# A nanobody against a fluoroacetyl-CoA thioesterase-like protein

The target is a fluoroacetyl-CoA-specific thioesterase-like domain-containing protein.

Target sequence: MSLEIGTKATIDYKVLNKDLAANLQISKDDAFPEVFATARMVALMECSAAKMMLPLLKDGELSVGVEVNIKHLAPTLEGDTAISTATFVGMEGKLFKFEIEVVDSGGVIGNGTHTRAIVSNERLMNGAKKRVEK

Starting nanobody, numbered sequentially along the chain: QVQLQESGGGLVQPGGSLRLSCAASGSLSSLDAVGWYRQAPGKQRELVAAINTNGFTFYADSVKGRFTISRDNAKNTVYLQMNSLKPEDTAVYYCTAYNRDLDRDYWGQGTQVTVSS

Co-folded model of the target and the binder:
């Protein structure tokens, strides 16, 4: 079966301490609030879309994100459940296009669009190495 | 060429179980994805479960934890074990297969599952 437009996948995710913006520091001076980090919400959104693509993968293949275009609309505290729902909306060439909405106990916390590709893991890893050897 | 034939549908009480089978003519190992759609009257078809050649599975949220998909390439057969059935599982269940290189879907004729007290 191919994916039909309108196919959905949902992930219920309990927000953990590791997911808080306060714990996503790149430099020692970064200071962020103790709420669900935008970067972690994006990871959840990607995973809900990738879930639909799993049965389409051949041996040695993975899906990877190509584009993320989202808004983070409300803060979520540690311990609440964020629910990400991805909807397949069609193909652009070989790219899979999704619309994704995330809610918590208080309603919508984010939404946007996401595009994913199927890649050979071996070819991807070899290409990454070759990029830096020049 | 692949032809798919479903069996195992029927009438069952809520909380009961059914096992759907899908016999394929041809080799299942040549297909990228095999799975089950269902369609209730007046509703859009819903992808219920799918499995690829590597054993990666997808389940719709409404059936997760209750349904199990499997494939037996030696018998050219795909199974859907359906446990803890609910009235909302009532639908025609279609076995489907996909060849991504050919961009071709294969569909069975469907088997009715009715969950009613």
């Amino acid at each position: 079966m191919s994916l039909e437009i309108g196919t959905k996948a949902t992930i219920d995710y309990k927000v953990l301490n590791k997911d808080l913006a306060a714990n996503l520091q790149i430099s020692k001076d970064d200071a962020f609030p103790e709420v669900f980090a935008t970067a972690r919400m994006v990871a959840l959104m990607e995973c809900s879309a990738a879930k639909m693509m799993l049965p389409l993968l051949k041996d040695g293949e993975l899906s990877v994100g190509v584009e993320v275009n989202i808004k983070h609309l409300a803060p979520t505290l540690e311990g609440d459940t964020a629910i990400s729902t991805a909807t397949f909306v069609g193909m652009e060439g070989k790219l899979f296009k999704f619309e994704i909405e995330v809610v918590d106990s208080g309603g919508v916390i984010g939404n946007g669009t996401h595009t994913r590709a199927i890649v050979s893991n071996e070819r991807l890893m070899n290409g990454a190495k070759k990029r830096v050897e020049k | 060429q692949v032809q798919l034939q479903e069996s195992g549908g029927g009438l069952v009480q809520p909380g009961g179980s059914l096992r759907l089978s899908c016999a394929a003519s041809g080799s299942l190992s040549s297909l990228d994805a095999v799975g089950w759609y269902r369609q209730a009257p007046g509703k859009q078809r819903e992808l219920v479960a799918a499995i690829n050649t590597n054993g990666f599975t997808f389940y719709a949220d409404s059936v997760k934890g209750r349904f199990t998909i499997s494939r037996d390439n030696a018998k050219n057969t795909v199974y859907l074990q359906m446990n803890s059935l609910k009235p909302e599982d009532t639908a025609v269940y279609y076995c489907t297969a996909y060849n991504r290189d050919l961009d071709r879907d294969y569909w069975g004729q469907g088997t009715q599952v009715t969950v009613s007290s």

All structures and binding effects described here are predicted by computation, and none has been measured in the laboratory.

## CDR2 and the target's helix

The first variant changes the binder's Y to Q at position 59, and predicted affinity is about the same. Y59, in CDR2, only grazes the target's K51, and the glutamine makes no lasting contact, so the ring seems to contribute little. The starting sequence remains the working design.

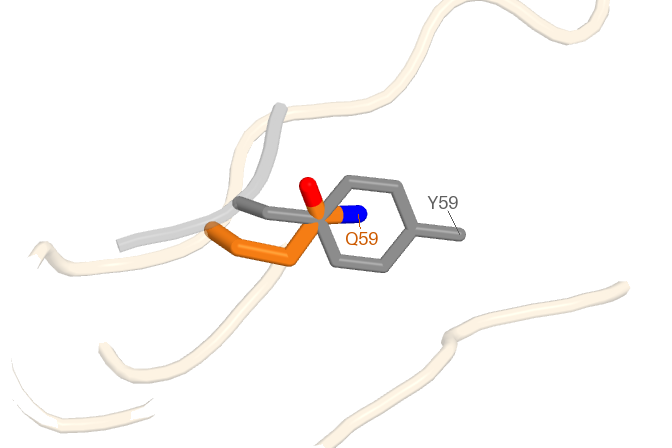
Y to Q at position 59, with the old side chain gray and the new one orange; target residues, blue in these close-ups, are too distant to appear here. These views use one predicted model apiece and draw its polar contacts as dashes; a bond that most other predictions lack is treated as absent in the text.

With N to W at position 52 and T to W at position 96, computed binding goes down sharply. N52 in CDR2 hydrogen-bonds to the backbone of target L54 and L57 and rests against P55, while T96 in CDR3 touches the target's M1. The variant cannot be placed reliably on the target. Either tryptophan may be too bulky for its site.

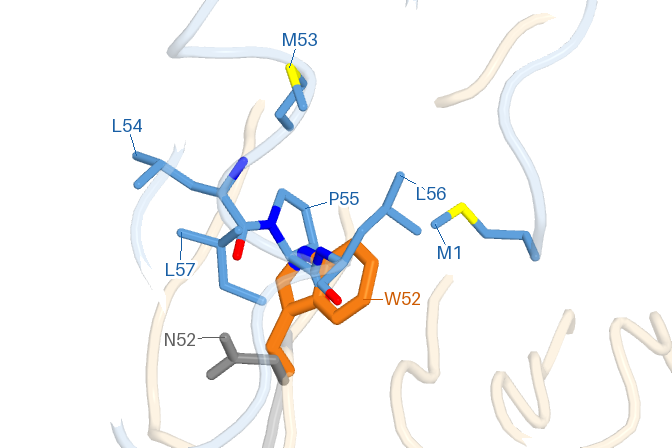
N to W at position 52, overlaid on the working design's pose, near target L54, P55, L56 and L57.

## CDR3 and the loops around target M1 and K58

Changing Y to T at position 98 together with D to E at position 101 is expected to hurt. In the working design, Y98 lies against target M1, S2 and L56, and D101 forms a salt bridge with target K58. Threonine offers less surface, and glutamate holds the same charge farther out. With no dependable model of the complex, neither can be singled out.

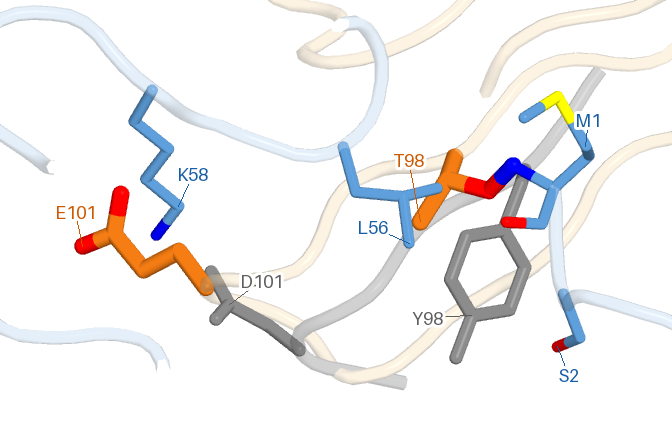
Y to T at position 98 and D to E at position 101, with target M1, S2, L56 and K58.

Predicted affinity is much lower for D to N at position 32 combined with R to D at position 100. D32 in CDR1 touches target K58. R100 forms a salt bridge with target E61, hydrogen-bonds to the backbone of L56, and contacts I118 and the like-charged K58. The variant's placement is uncertain. A short, acidic residue facing E61 is a plausible cause, although the loss of charge at position 32 may also matter.

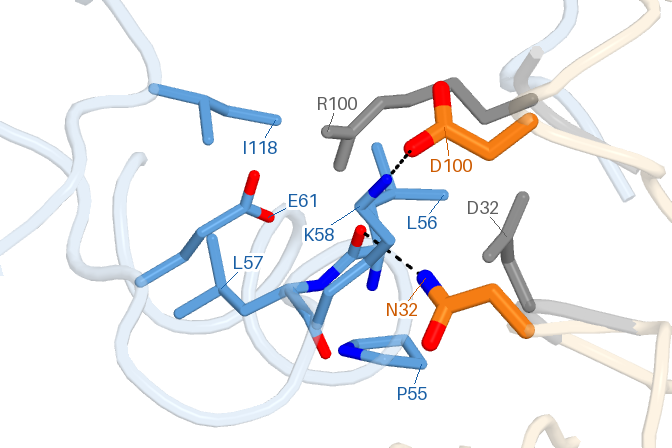
R to D at position 100 and D to N at position 32, with target L56, K58, E61 and I118.

## CDR2 between the target's loop and strand

The next variant carries N to L at position 54 and F to G at position 56, and computed binding goes up. Binder N54 hydrogen-bonds to the backbone of target K58 and touches D59; leucine keeps only the D59 contact. Position 56 skims the target's helix before and after. Elsewhere, binder F58 gains contact with target T7, and binder D61 loses its salt bridge to K51. Glycine may let CDR2 settle differently, but the two effects cannot be separated. Both substitutions enter the working design.

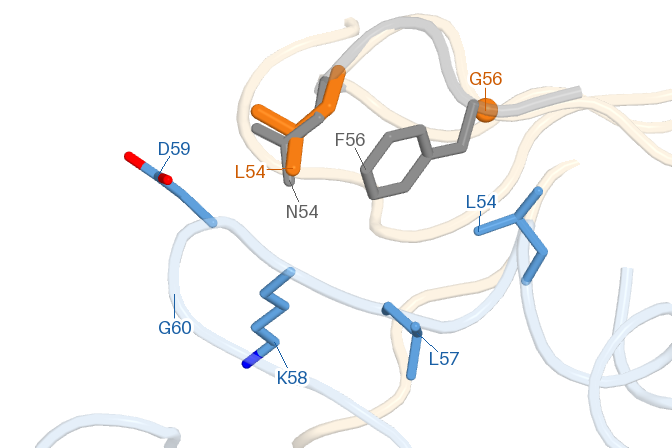
N to L at position 54 and F to G at position 56, with target L54, L57, K58 and D59.

On its own, F to V at position 58 is expected to hurt badly. The binder's F58 spans target T7 on a strand and M52 and P55 on the helix, a largely nonpolar surface. Valine gives no reliable binding arrangement. It is hydrophobic too, but probably too short to cover this patch.

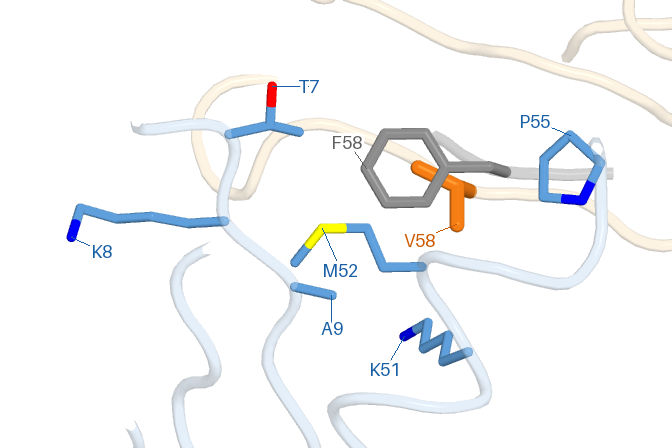
F to V at position 58, with target T7, A9, M52 and P55.

When G to R at position 56 accompanies F to P at position 58, computed binding drops steeply. G56 sits at the edge of target L54 and P55, and no trustworthy complex emerges with the new residues. Proline removes the ring from T7, M52 and P55 and constrains the backbone. That could account for the result, leaving the arginine's effect unknown.

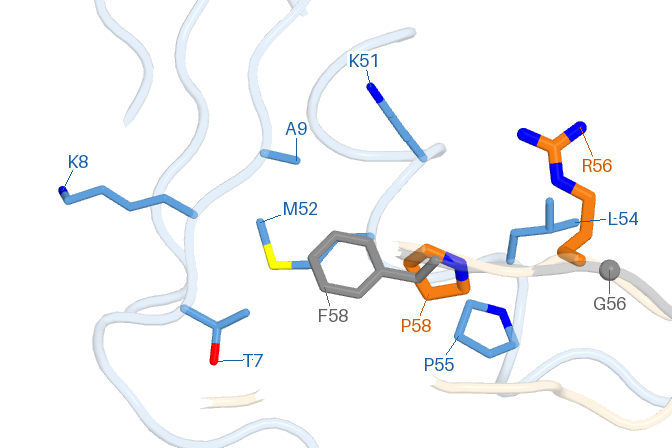
G to R at position 56 and F to P at position 58, overlaid on the working design's pose, near target T7, M52, L54 and P55.

## An outlying position in CDR3

Replacing D with N at position 103 leaves predicted affinity essentially unchanged. Neither side chain stays in contact with the target, so this negative charge appears dispensable. The working design keeps D103.

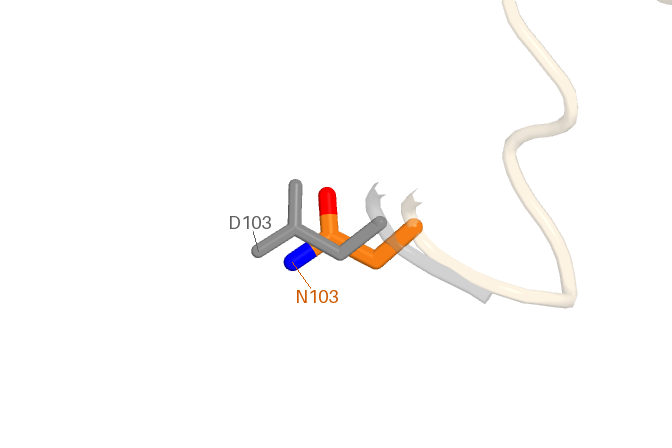
D to N at position 103, with no target residue near enough to be drawn.

## CDR2 around target P55

Computed binding goes far down with N to R at position 52 alone. The small amide of N52 hydrogen-bonds to the backbone of target L54 and L57, where the helix ends and exposes its backbone groups. Arginine can also donate hydrogen bonds, yet this variant finds no convincing fit. The site probably needs a short polar group, which would also agree with the tryptophan variant.

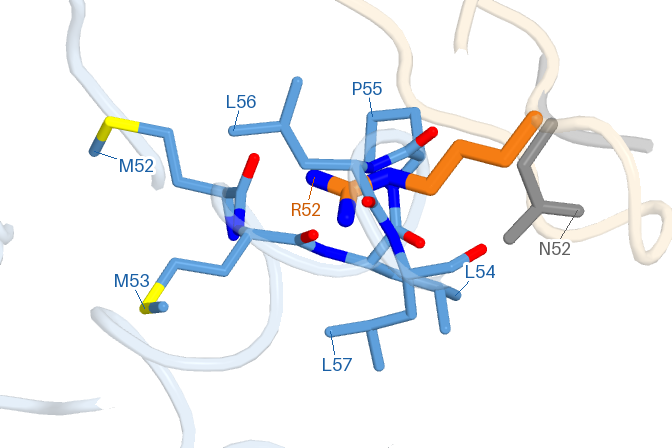
N to R at position 52, overlaid on the working design's pose, near target L54, P55, L56 and L57.

For I to T at position 51, predicted affinity is higher. Both residues only brush target P55. Meanwhile, binder D32 loses contact with target K58 and binder A33 with M1, so the contacts do not explain the gain. T51 is carried into the working design.

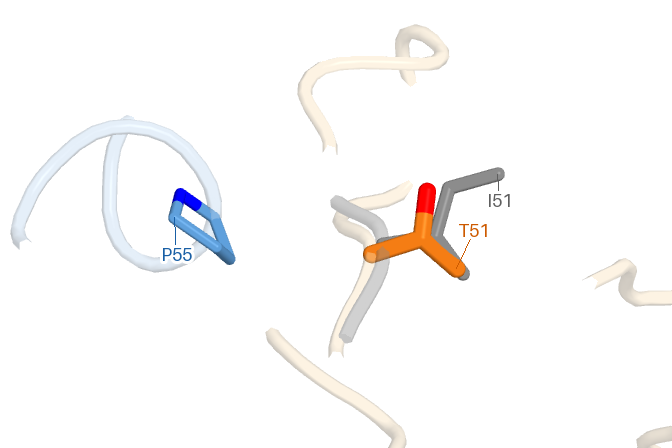
I to T at position 51, beside target P55.

Pairing L to Y at position 54 with F to I at position 58 is expected to hurt greatly. Binder L54 touches target D59, and F58 now covers A9 as well as T7, M52 and P55. The variant has no well-defined position on the target. Isoleucine probably shares valine's lack of reach, so little can be inferred about the tyrosine.

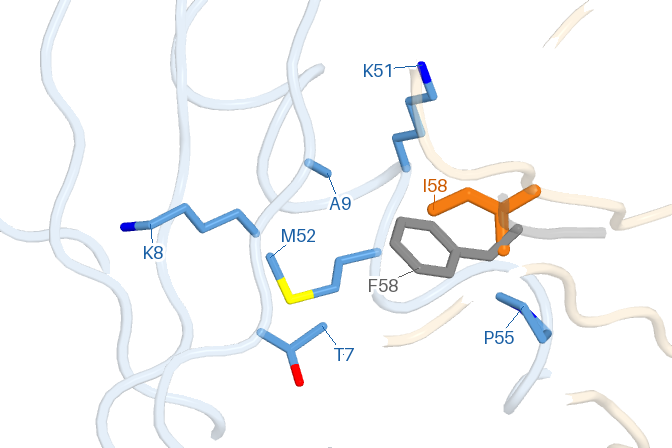
F to I at position 58, with target T7, A9, M52 and P55.

N to R at position 52, this time with L to N at position 54, gives much lower predicted affinity. The second substitution restores the starting residue beside target D59, but the complex cannot be modelled with confidence. The asparagine does not appear to make up for losing N52 and its hydrogen bonds to the target backbone.

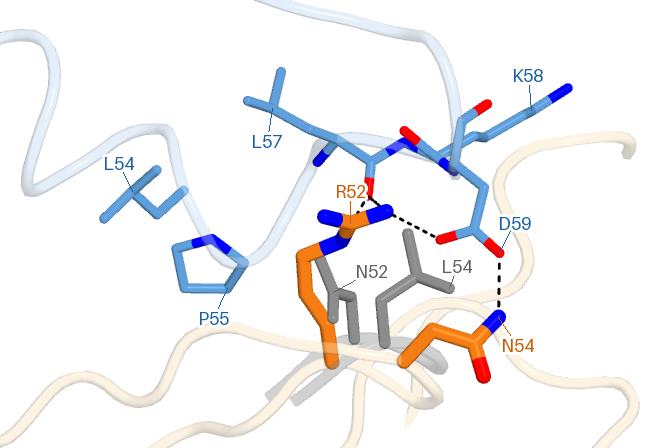
N to R at position 52 and L to N at position 54, with target L54, P55, L57, K58 and D59.

## The target's N-terminus and the neighboring nonpolar patch

With D to T at position 105, computed binding goes down. D105 in CDR3 lies against target M1 and hydrogen-bonds to the backbone of M1 and S2 and to the S2 side chain. Threonine hardly reaches either residue, and binder A97 also loses its backbone hydrogen bond to M1. Binder L54 gains contact with target K58, and binder D61 recovers its salt bridge to K51, without making up the difference. The carboxylate seems to help hold the target's N-terminus in place.

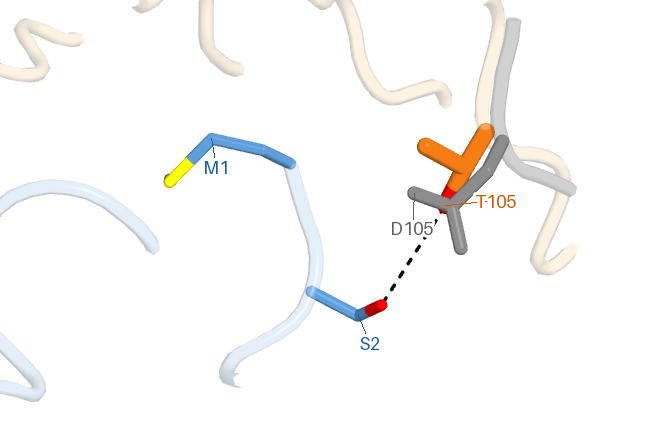
D to T at position 105, with target M1 and S2.

A single substitution of F to L at position 58 makes predicted affinity far lower. Leucine still meets target M52 and P55 but no longer reaches T7 or A9. Binder D61 also loses packing against target T10, while D32 regains K58. This suggests that covering the helix is not enough: the broad ring matters because it extends to the strand as well.

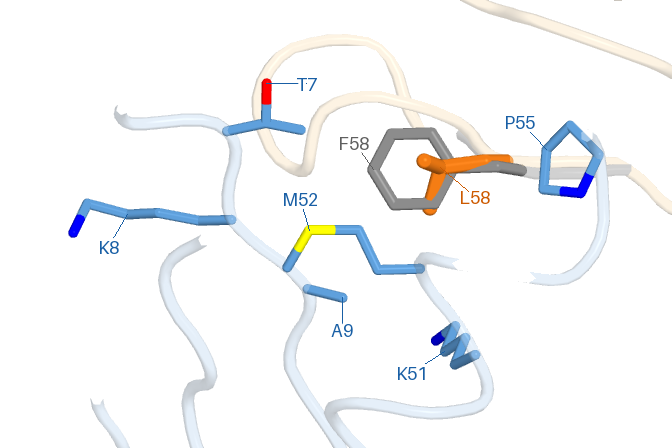
F to L at position 58, with target T7, A9, M52 and P55.

Introducing A to Y at position 33 and G to V at position 56 sends computed binding sharply down. A33 in CDR1 is in light contact with target M1, P55 and L56, and G56 with L54 and P55. Both substitutions add bulk close to the target, and the resulting placement is unreliable. Crowding is a reasonable guess, as is lost backbone freedom at position 56.

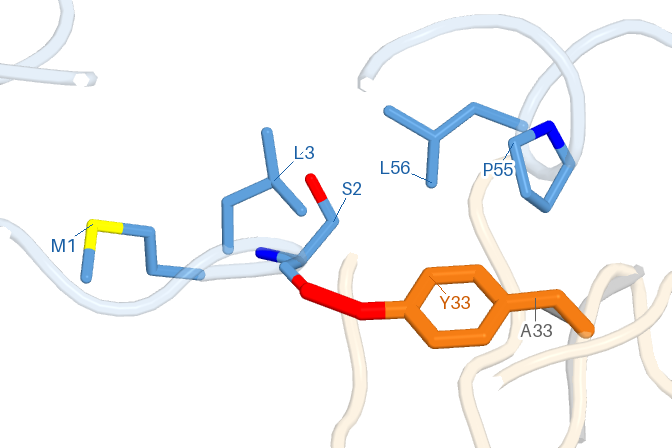
A to Y at position 33, with target M1, S2, P55 and L56.

A to P at position 50 plus Y to W at position 98 is expected to hurt considerably. Position 50 still touches target M1 and P55, and position 98 still touches M1, S2 and L56. Elsewhere, binder D32 gains K58 and binder D61 loses packing against T10. These modest shifts do not explain so large a drop. Proline could strain the binder's strand, or tryptophan could fit less well.

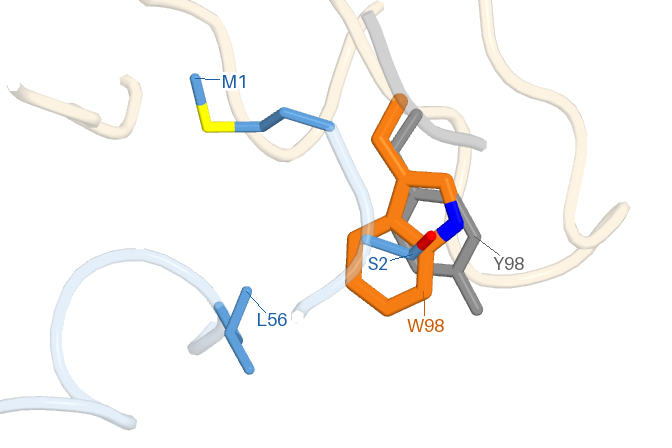
Y to W at position 98, with target M1, S2 and L56.

Predicted affinity is much lower when F to L at position 58 is joined by A to P at position 97. No credible complex is obtained. Leucine alone already gives up the ring's contacts with target T7 and A9. A97 makes a backbone-to-backbone hydrogen bond with target M1, which proline, being rigid and lacking an amide hydrogen, might disturb as well.

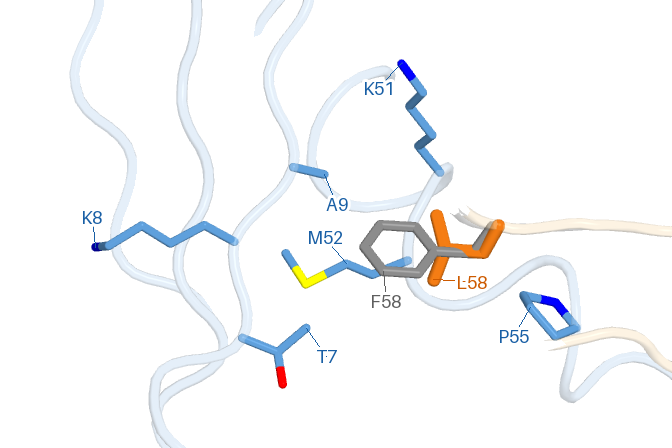
F to L at position 58, overlaid on the working design's pose, near target T7, A9, M52 and P55.

With L to I at position 54 and Y to K at position 98, computed binding goes up. Isoleucine keeps the contact with target D59. Lysine stays against target M1, gives up L56, and replaces the tyrosine's packing against S2 with a hydrogen bond. Binder A33 now touches M1 and forms a backbone hydrogen bond with it, and D32 regains K58. In exchange, the binder loses the packing of D61 against T10 and of R100 against I118, along with D105's hydrogen bond to the M1 backbone.

A slender side chain with a polar tip may suit the target's N-terminus, though the isoleucine could share the credit. Both substitutions join the working design.

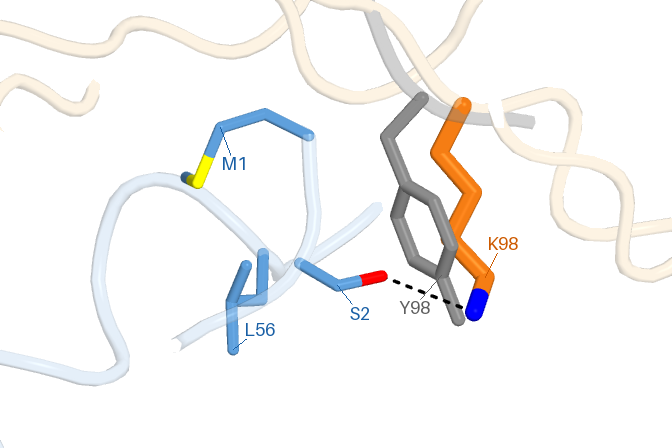
Y to K at position 98, with target M1, S2 and L56.

## The interface as a whole

This last variant is the best design overall. It differs from the start by T51, I54, G56 and K98, its predicted affinity is far higher, and its interface is modelled with confidence.

Final sequence: QVQLQESGGGLVQPGGSLRLSCAASGSLSSLDAVGWYRQAPGKQRELVAATNTIGGTFYADSVKGRFTISRDNAKNTVYLQMNSLKPEDTAVYYCTAKNRDLDRDYWGQGTQVTVSS

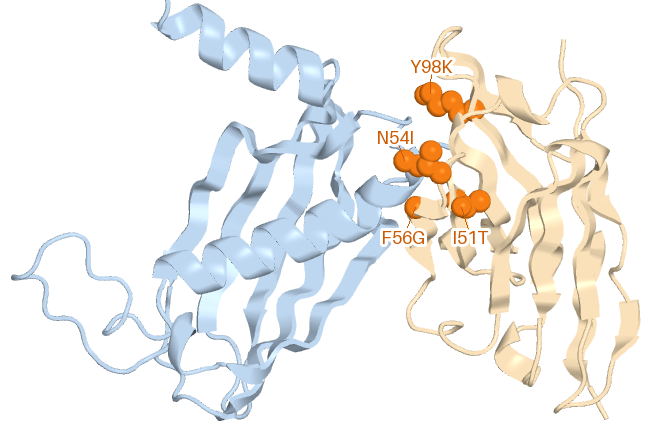
The final complex, with the target pale blue, the binder pale orange and the side chains that differ from the start shown as orange spheres.

The predictions favor three anchors, each supported by single substitutions. Binder position 58 needs a broad ring, as in phenylalanine, reaching from target M52 and P55 to the adjacent strand. Position 52 suits a compact asparagine that bonds to the backbone of target L54 and L57. Position 105 prefers aspartate to threonine beside target S2.

Around these, the modelled interface surrounds target M1 with binder A33, L47, A50, T96 and K98. It also pairs binder R45 with target E4, R100 with E61, and D101 with K58, although these salt bridges are not tested individually. Threonine is favored at position 51 for reasons that remain unclear. The support for leucine or isoleucine at 54, glycine at 56 and lysine at 98 comes only from paired substitutions. The changes tried at 59 and 103 make little computed difference.

The predictions argue most clearly against smaller aliphatic residues at 58, arginine at 52 and threonine at 105. More tentatively, they discourage bulk at 33, 56 and 96, proline at 50 or 97, and a negative charge at 100.